The binder covers a largely helical surface of a DUF2750 domain-containing protein from Pseudomonas, where hydrophobic side chains lie among acidic ones. It is a nanobody (VHH) of 112 residues, numbered sequentially along the chain. Structures and changes in binding are all computed predictions, with nothing measured in the lab.

Target: MSRDDRLDYFLHKVSDFEEVWGLHDNGWATSGFADGEAVPFWPEAALAMSCATAEWSGYEARSIPLGDFLVKWLPGMQADRRVCQVFPVPQCQGLVMTADDLARALWQVMD

Starting binder: EVQLVESGGGLVQAGGSLRLSCVASGITFDTSPMAWYRQPPGNERDWVATITNRKKLYADSVKGRFTVSRDNAKNTLYLQMNSLEPEDTATYYCWDYKRKIWGQGTLVTVSS

The predicted pose of the binder on its target:
Amino acid sequence: MSRDDRLDYFLHKVSDFEEVWGLHDNGWATSGFADGEAVPFWPEAALAMSCATAEWSGYEARSIPLGDFLVKWLPGMQADRRVCQVFPVPQCQGLVMTADDLARALWQVMD
Amino acid sequence: EVQLVESGGGLVQAGGSLRLSCVASGITFDTSPMAWYRQPPGNERDWVATITNRKKLYADSVKGRFTVSRDNAKNTLYLQMNSLEPEDTATYYCWDYKRKIWGQGTLVTVSS
Repeated sequence: MSRDDRLDYFLHKVSDFEEVWGLHDNGWATSGFADGEAVPFWPEAALAMSCATAEWSGYEARSIPLGDFLVKWLPGMQADRRVCQVFPVPQCQGLVMTADDLARALWQVMD
Repeated sequence: EVQLVESGGGLVQAGGSLRLSCVASGITFDTSPMAWYRQPPGNERDWVATITNRKKLYADSVKGRFTVSRDNAKNTLYLQMNSLEPEDTATYYCWDYKRKIWGQGTLVTVSS
């Protein structure tokens, strides 16, 4: 499944089920990205858990309501210049998107 | 020049209902996600509800009590508020996500 296929799957699954998944252990998982941070997000708990390895060993999948994601998370991340890593898999990083671009994509699917 | 104007606020007893309106001038709602926010006295602005063409989303604190709707022919966004509680006391604002504009707000006071 290509990054574009994973992005499409993410957008529709998140829109239909109204939740986004991250990894959490006394804080949300992040990773380095060029000169900043990326926050990984998944469309399903099991997919997030498949990436709970190495530095994220011991993290648990935790859902974020889509409403909170759109109105609190993405605007906050954009203001902090943190990017989104959409649907990583164990052997391939997810698509890196600005928070504004991810928000726009989600709004478009729900239109 | 685009403006959003809220109305319908006022004083209401706990358990009561109000319907808020947000009228847009100079724009058409038909493709823009719209939202209601509220600012309780002395607090930050909190998200209440969002409407898109396909979805309505609600904060947990208002689910089952509030309903967002819109009438694109009238460029009007609505918030129906039922089973009001004193903690719903706030100034309510509408927000246009595409244009990033706020309305002026309408005050809702819920007395016990």

Initially, the binder's Pro33 (CDR1), Thr50 and Thr52 (CDR2) and Tyr97 (CDR3) gather around the target's Trp107. Framework Trp47 lies against the target's Gly67 and Val71, while CDR2 also reaches Glu18, Met110 and Asp111. Every mutation is in the binder, and each mutant is built on and compared with the template, the best design so far.

Q: Is the N53V, Y97R mutant expected to keep, gain or lose binding to the target?

A: It is likely to keep it. In CDR2, Val53 still touches the target's Asp111 but cannot make the hydrogen bond that Asn53 did. In CDR3, Arg97 rests against the target's Trp107, as the tyrosine did. Neither mutation is kept.

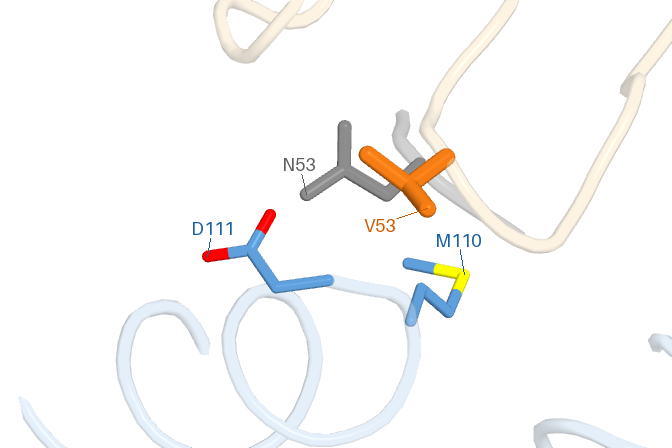
N53V near the target's Met110 and Asp111, with the old side chain gray, the new one orange and target residues blue. These views use one predicted model apiece and draw its polar contacts as dashes; some don't hold up in repeat predictions, and the text doesn't count them.

Q: True or false: P33I with L57F would cost the binder some of its predicted binding.

A: False; predicted binding is about the same. Ile33 takes over the proline's contact with the target's Trp107. In CDR2, Phe57 retains the leucine's contacts with the target's Glu18 and Leu66 and adds Gly67, Trp107 and Met110. Touching more residues brings no net benefit here, and the template stays.

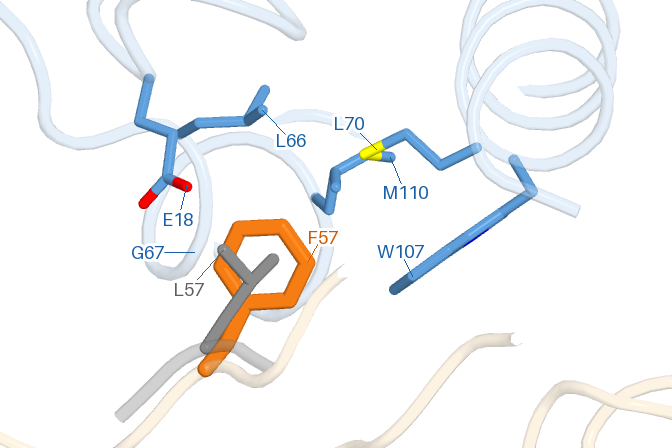
L57F among the target's Glu18, Leu66, Gly67, Leu70, Trp107 and Met110.

Q: Does T52P with Y97S improve predicted binding?

A: Yes, greatly. Pro52 stays on the target's Trp107 but gives up the threonine's packing and hydrogen bond with Met110. Ser97 sits against the target's Val71, whereas the tyrosine lay on Trp107.

The whole binder shifts. Its framework Tyr37 gains a hydrogen bond to the target's Asp68, and its Trp47 trades Val71 for Pro65 and Asp68. The binder's Thr50 leaves Trp107, and its Asn53 stops packing against Asp111. Removing a bulky ring may let the binder settle onto the Val71 helix, though this mutant cannot separate the two mutations. It becomes the template.

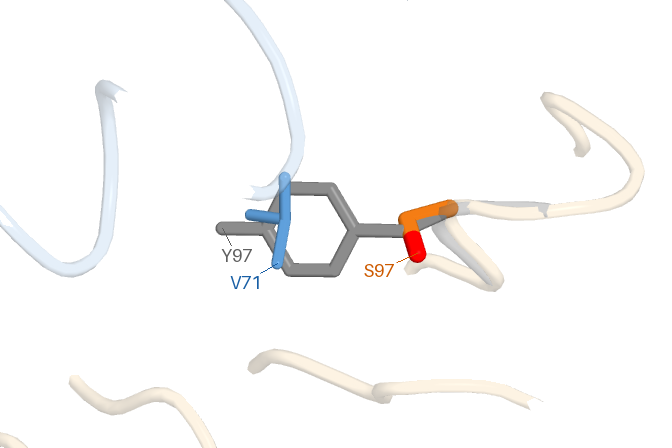
Y97S beside the target's Val71, with the old binder laid onto the new pose.

Q: P33R with K100L: good idea or bad idea for binding?

A: Neither, really; modelled binding holds steady. Arg33 lies on the target's Trp107 as the proline did, and in CDR3 Leu100 replaces the lysine against the target's Pro75. Both contacts may need only some carbon surface, which even long charged side chains supply. The template is unchanged.

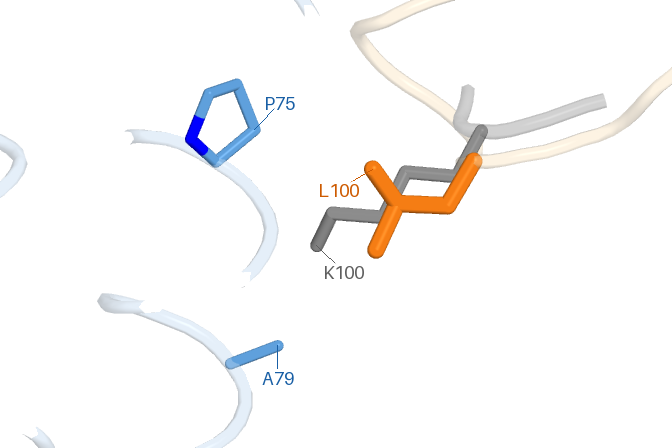
K100L next to the target's Pro75 and Ala79.

Q: Should we expect the F29G, R54N mutant to keep, gain or lose binding?

A: It is likely to gain binding. Position 29, in CDR1, has no lasting contact with the target as either phenylalanine or glycine. In CDR2, Arg54 only grazes the target's Asp111, whereas the shorter Asn54 hydrogen-bonds to it. The binder's Ser97 also gains a hydrogen bond to the backbone of the target's Val71. These bonds may explain the gain, but an indirect effect of Gly29 is possible too. Both mutations enter the template.

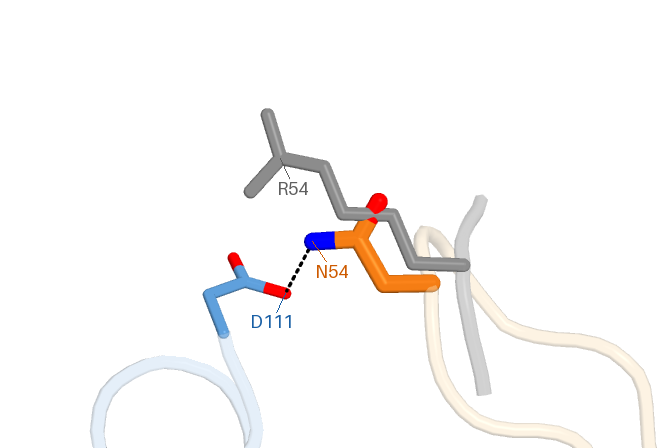
R54N beside the target's Asp111.

Q: True or false: N53E with S97Y would weaken predicted binding.

A: True, and by a large margin. Asn53 has no steady contact in the template, while Glu53 brings a negative charge close to the target's acidic Asp111. Tyr97 spreads over the target's Leu70, Val71, Pro75 and Trp107 but loses the serine's backbone hydrogen bond. Either change could be harmful, and both are dropped.

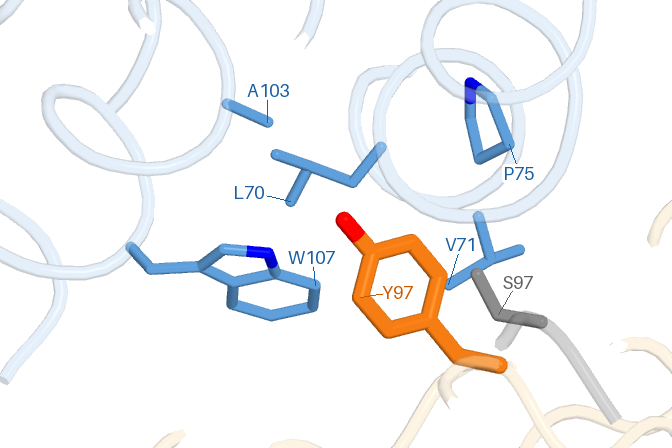
S97Y among the target's Leu70, Val71, Pro75, Ala103 and Trp107.

Q: Does S97Y on its own improve predicted binding?

A: No, it makes it far worse, so this mutation suffices for a large loss without Glu53. The ring touches the target's Val71, Pro75 and Trp107, but the hydrogen bond to Val71 is gone. Elsewhere, the binder's Leu57 leaves Met110, its Trp95 leaves Lys72, and its framework Lys63 loses a salt bridge with Glu18. Extra bulk at 97 seems to disturb the fit across the interface. Ser97 stays.

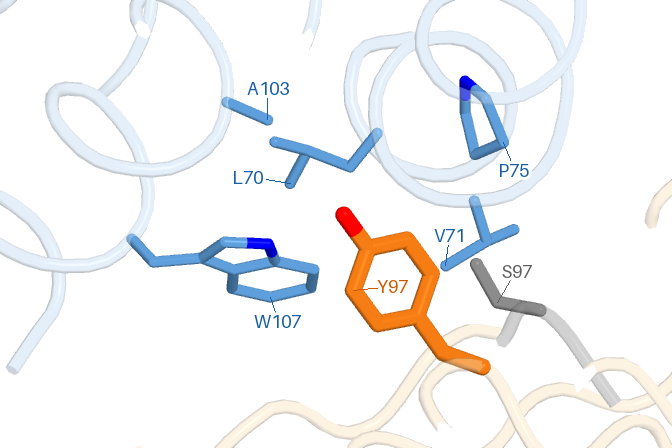
S97Y alone, with the target's Leu70, Val71, Pro75, Ala103 and Trp107.

Q: Is K55Y a good idea or a bad idea for binding?

A: A bad idea; predicted binding drops. Lys55, in CDR2, forms a salt bridge with the target's Glu18, hydrogen-bonds to the backbone of Ser15 and lies against Met110. Tyrosine retains only the Met110 contact, and the binder's Asn54 loses its bond to Asp111. A flexible, positive side chain seems to suit this acidic edge better than a ring, and the template keeps it.

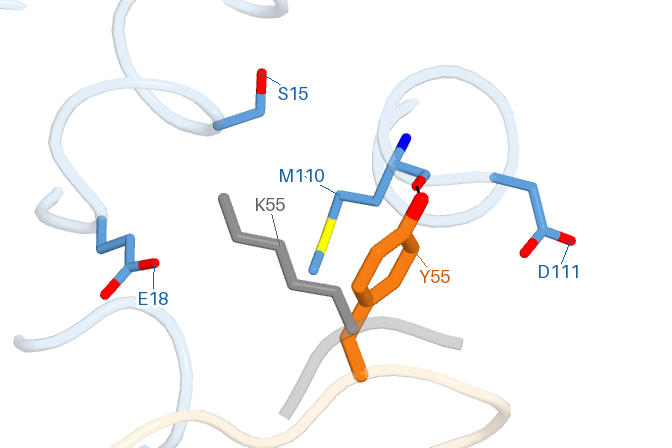
K55Y with the target's Ser15, Glu18, Met110 and Asp111.

Q: What is expected of the N53K, S97F mutant: binding kept, gained or lost?

A: Binding is likely to fall sharply. The mutant has no reliable predicted placement, so its contacts cannot be read. Asn53 has no steady contact to lose, whereas phenylalanine removes the Ser97 hydroxyl and adds a ring beside the target's Val71. The resemblance to S97Y points to position 97, without clearing Lys53. Neither is kept.

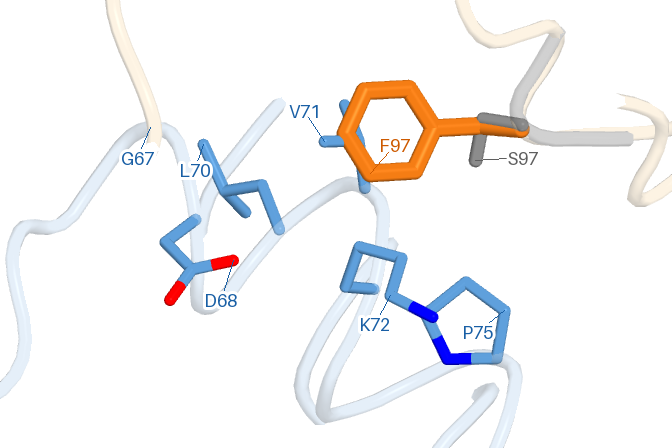
S97F laid onto the template's pose, near the target's Gly67, Asp68, Leu70, Val71, Lys72 and Pro75.

Q: True or false: S97Q would cost the binder some predicted affinity.

A: True, a great deal of it. Glutamine touches the target's Val71 and Pro75 but does not reproduce the serine's hydrogen bond to the Val71 backbone. Polarity is apparently not enough, probably because the longer side chain carries its donor group too far out. The template stands.

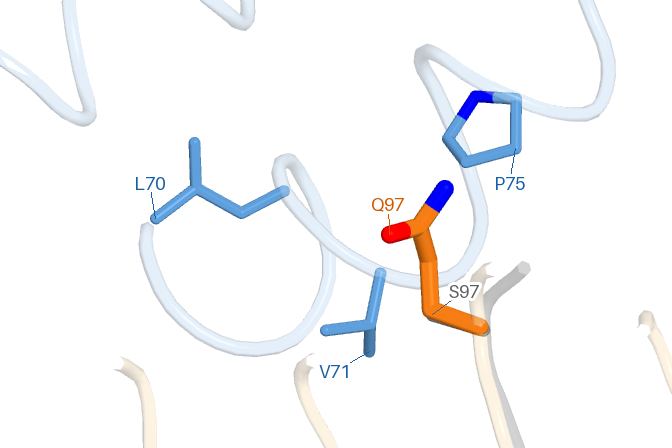
S97Q beside the target's Leu70, Val71 and Pro75.

Q: Does L57I with S97W improve modelled binding?

A: No, it becomes much worse, and the binder's position on the target is uncertain. In the template, Leu57 touches the target's Glu18, Leu66, Gly67 and Met110. Isoleucine branches closer to the backbone and could alter that fit. Tryptophan at 97 is the likelier cause, given the other large residues tried in place of serine, but the two are not separated. Both are discarded.

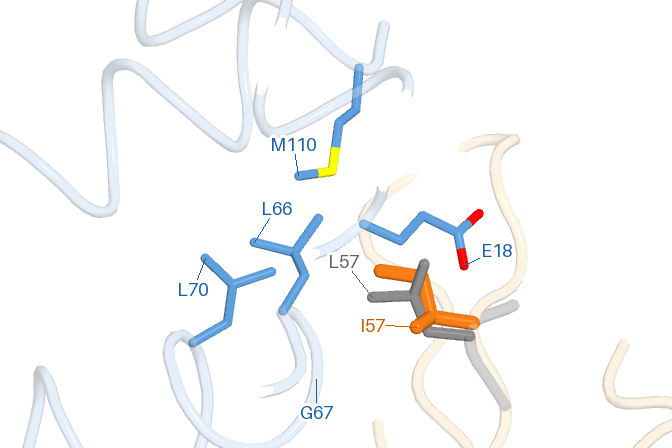
L57I among the target's Glu18, Leu66, Gly67, Leu70 and Met110.

Q: How about W95T: good or bad for binding?

A: Bad; predicted affinity falls. Trp95, in CDR3, covers the target's Val71 and Lys72 and hydrogen-bonds to the Val71 backbone. The much smaller threonine hardly reaches Val71. The binder's Ala35 gains a contact with that valine, but its Ser97 loses the backbone bond, its Trp102 leaves Lys72 and its Leu57 leaves Met110. The indole appears both to grip the helix and to support neighbouring contacts, and it is retained.

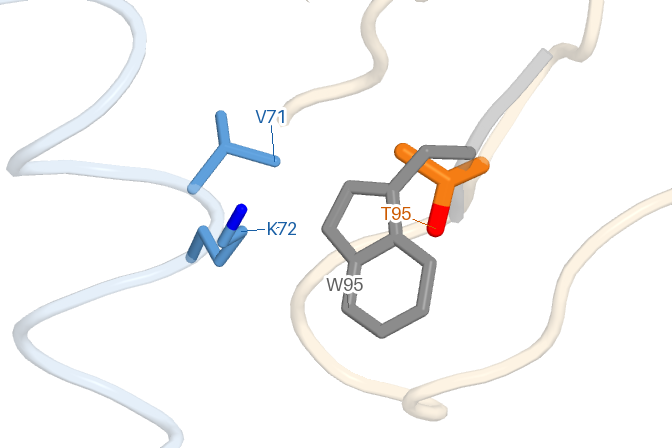
W95T beside the target's Val71 and Lys72.

Q: Is the N54E, K55F mutant expected to keep, gain or lose binding?

A: It is likely to lose heavily, and no dependable pose emerges. Glu54 replaces a hydrogen-bond partner of the target's Asp111 with a like charge. Phe55 removes the amine that served the target's Ser15 and Glu18. Together they make CDR2 more negative beside an acidic surface, a plausible reason for the loss. The template stays.

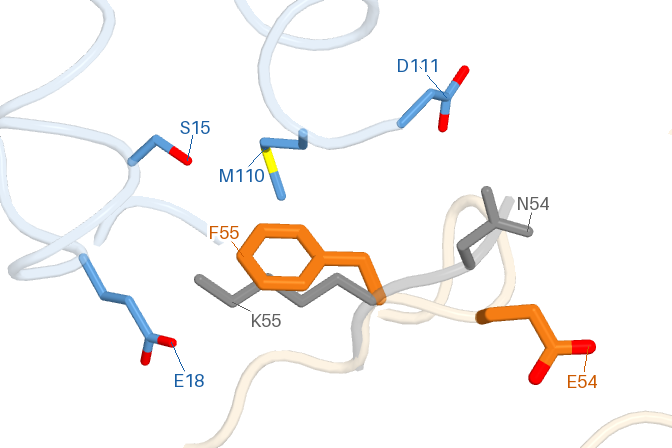
K55F and N54E laid onto the template's pose, with the target's Ser15, Glu18, Met110 and Asp111.

Q: True or false: S97N would reduce predicted binding.

A: True, severely. Asparagine still touches the target's Val71 but lacks the backbone hydrogen bond. The binder's Tyr37 stops packing against Asp68, its Leu57 against Met110, and its Trp95 against Lys72. Even a modest increase in size seems too much in this pose, so serine remains.

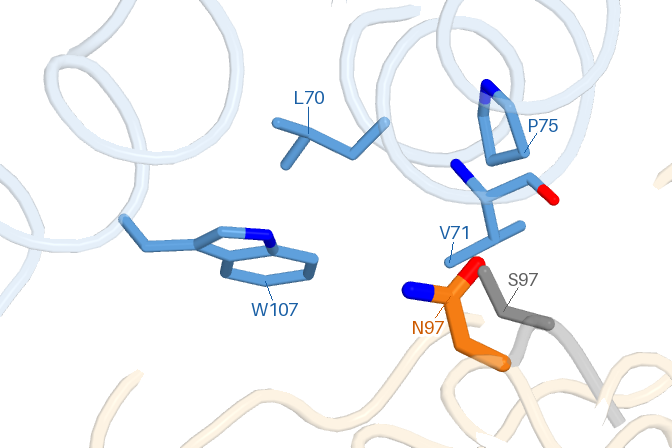
S97N with the target's Leu70, Val71, Pro75 and Trp107.

Q: Does K55F alone improve predicted binding?

A: No, it makes it far worse, again without a trustworthy pose. Glu54 is therefore not needed for a large loss. Phenylalanine can offer neither charge nor a side-chain hydrogen bond to the target's Glu18 and Ser15. Tyrosine's hydroxyl may explain its milder cost, although the contacts do not show this. Lys55 stays.

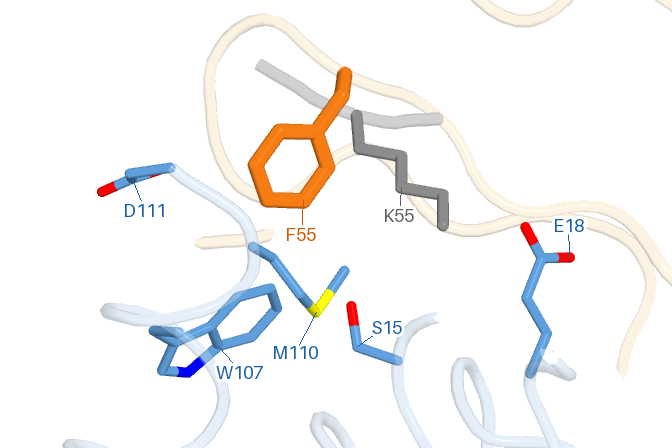
K55F laid onto the template's pose, near the target's Ser15, Glu18, Trp107, Met110 and Asp111.

Q: Would T50R be a good or a bad idea for binding?

A: A bad one; predicted binding drops steeply, and the binder cannot be placed with confidence. Thr50 lies against the target's Gly67 and hydrogen-bonds to its backbone. Glycine has no side chain and permits a close approach, which probably leaves no room for a long, charged arginine. The template keeps threonine.

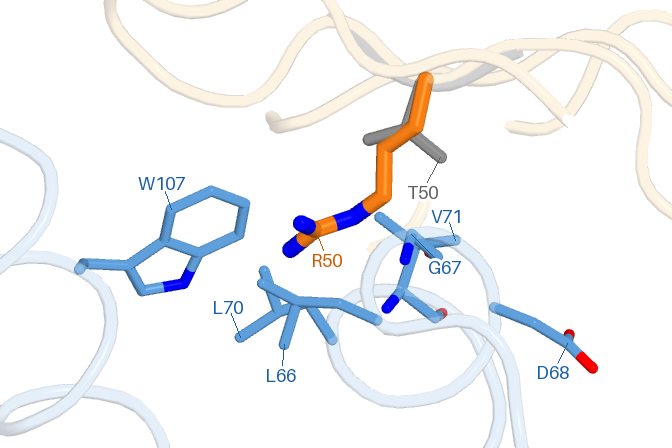
T50R laid onto the template's pose, among the target's Leu66, Gly67, Asp68, Leu70, Val71 and Trp107.

Q: Is the P52F mutant expected to keep, gain or lose binding?

A: It is likely to gain binding. Like the proline, Phe52 lies against the target's Trp107, and its aromatic ring may cover the indole better. The binder's Lys55 now also touches Trp107. The gain comes although Lys55 loses its salt bridge with Glu18 and Asn54 its hydrogen bond to Asp111, so neither link seems indispensable. This mutant becomes the template.

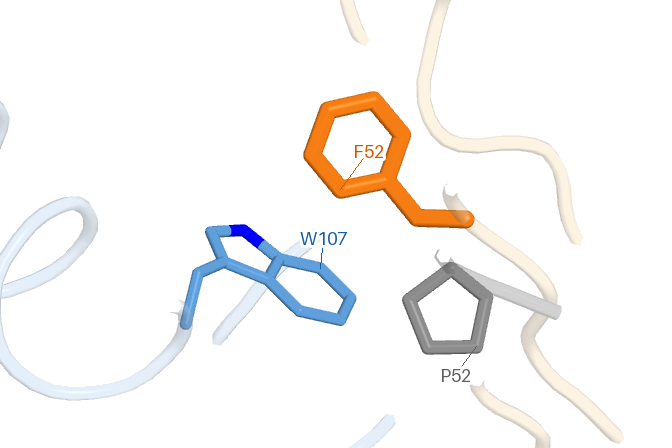
P52F against the target's Trp107.

The best design overall carries F29G, T52F, R54N and Y97S. It is predicted to bind far better than the starting binder, with a confidently modelled interface.

Final binder: EVQLVESGGGLVQAGGSLRLSCVASGITGDTSPMAWYRQPPGNERDWVATIFNNKKLYADSVKGRFTVSRDNAKNTLYLQMNSLEPEDTATYYCWDSKRKIWGQGTLVTVSS

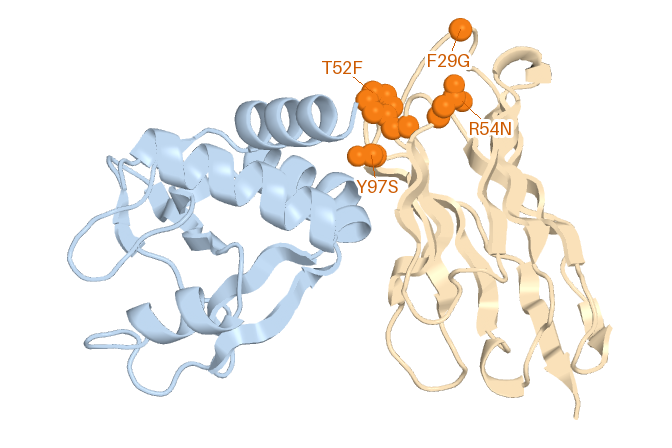
The final complex, with the target pale blue, the binder pale orange and side chains that differ from the start as orange spheres.

The predictions favor a close fit along the target's helix from Gly67 to Lys72. The binder's Thr50 hydrogen-bonds to the backbone of Gly67, and its Trp95 and Ser97 to that of Val71. Small hydroxyl side chains suit 50 and 97, and a large indole suits 95. The framework's aromatic residues complete this grip, with Tyr37 bonded to the target's Asp68, Trp47 over Pro65, Gly67 and Asp68, and Trp102 against Lys72.

The target's Trp107 favors phenylalanine over proline at binder position 52, while the contacts made by 33, 57 and 100 appear more tolerant. Toward the target's Met110 and Glu18, lysine is preferred at 55, though the final salt bridge to Glu18 comes from the binder's Lys63.

In this pose, the predictions argue against anything larger than serine at 97, arginine at 50, shrinking Trp95 and aromatic rings at 55. Glutamate near the target's Asp111 is also suspect, although it is never tested alone.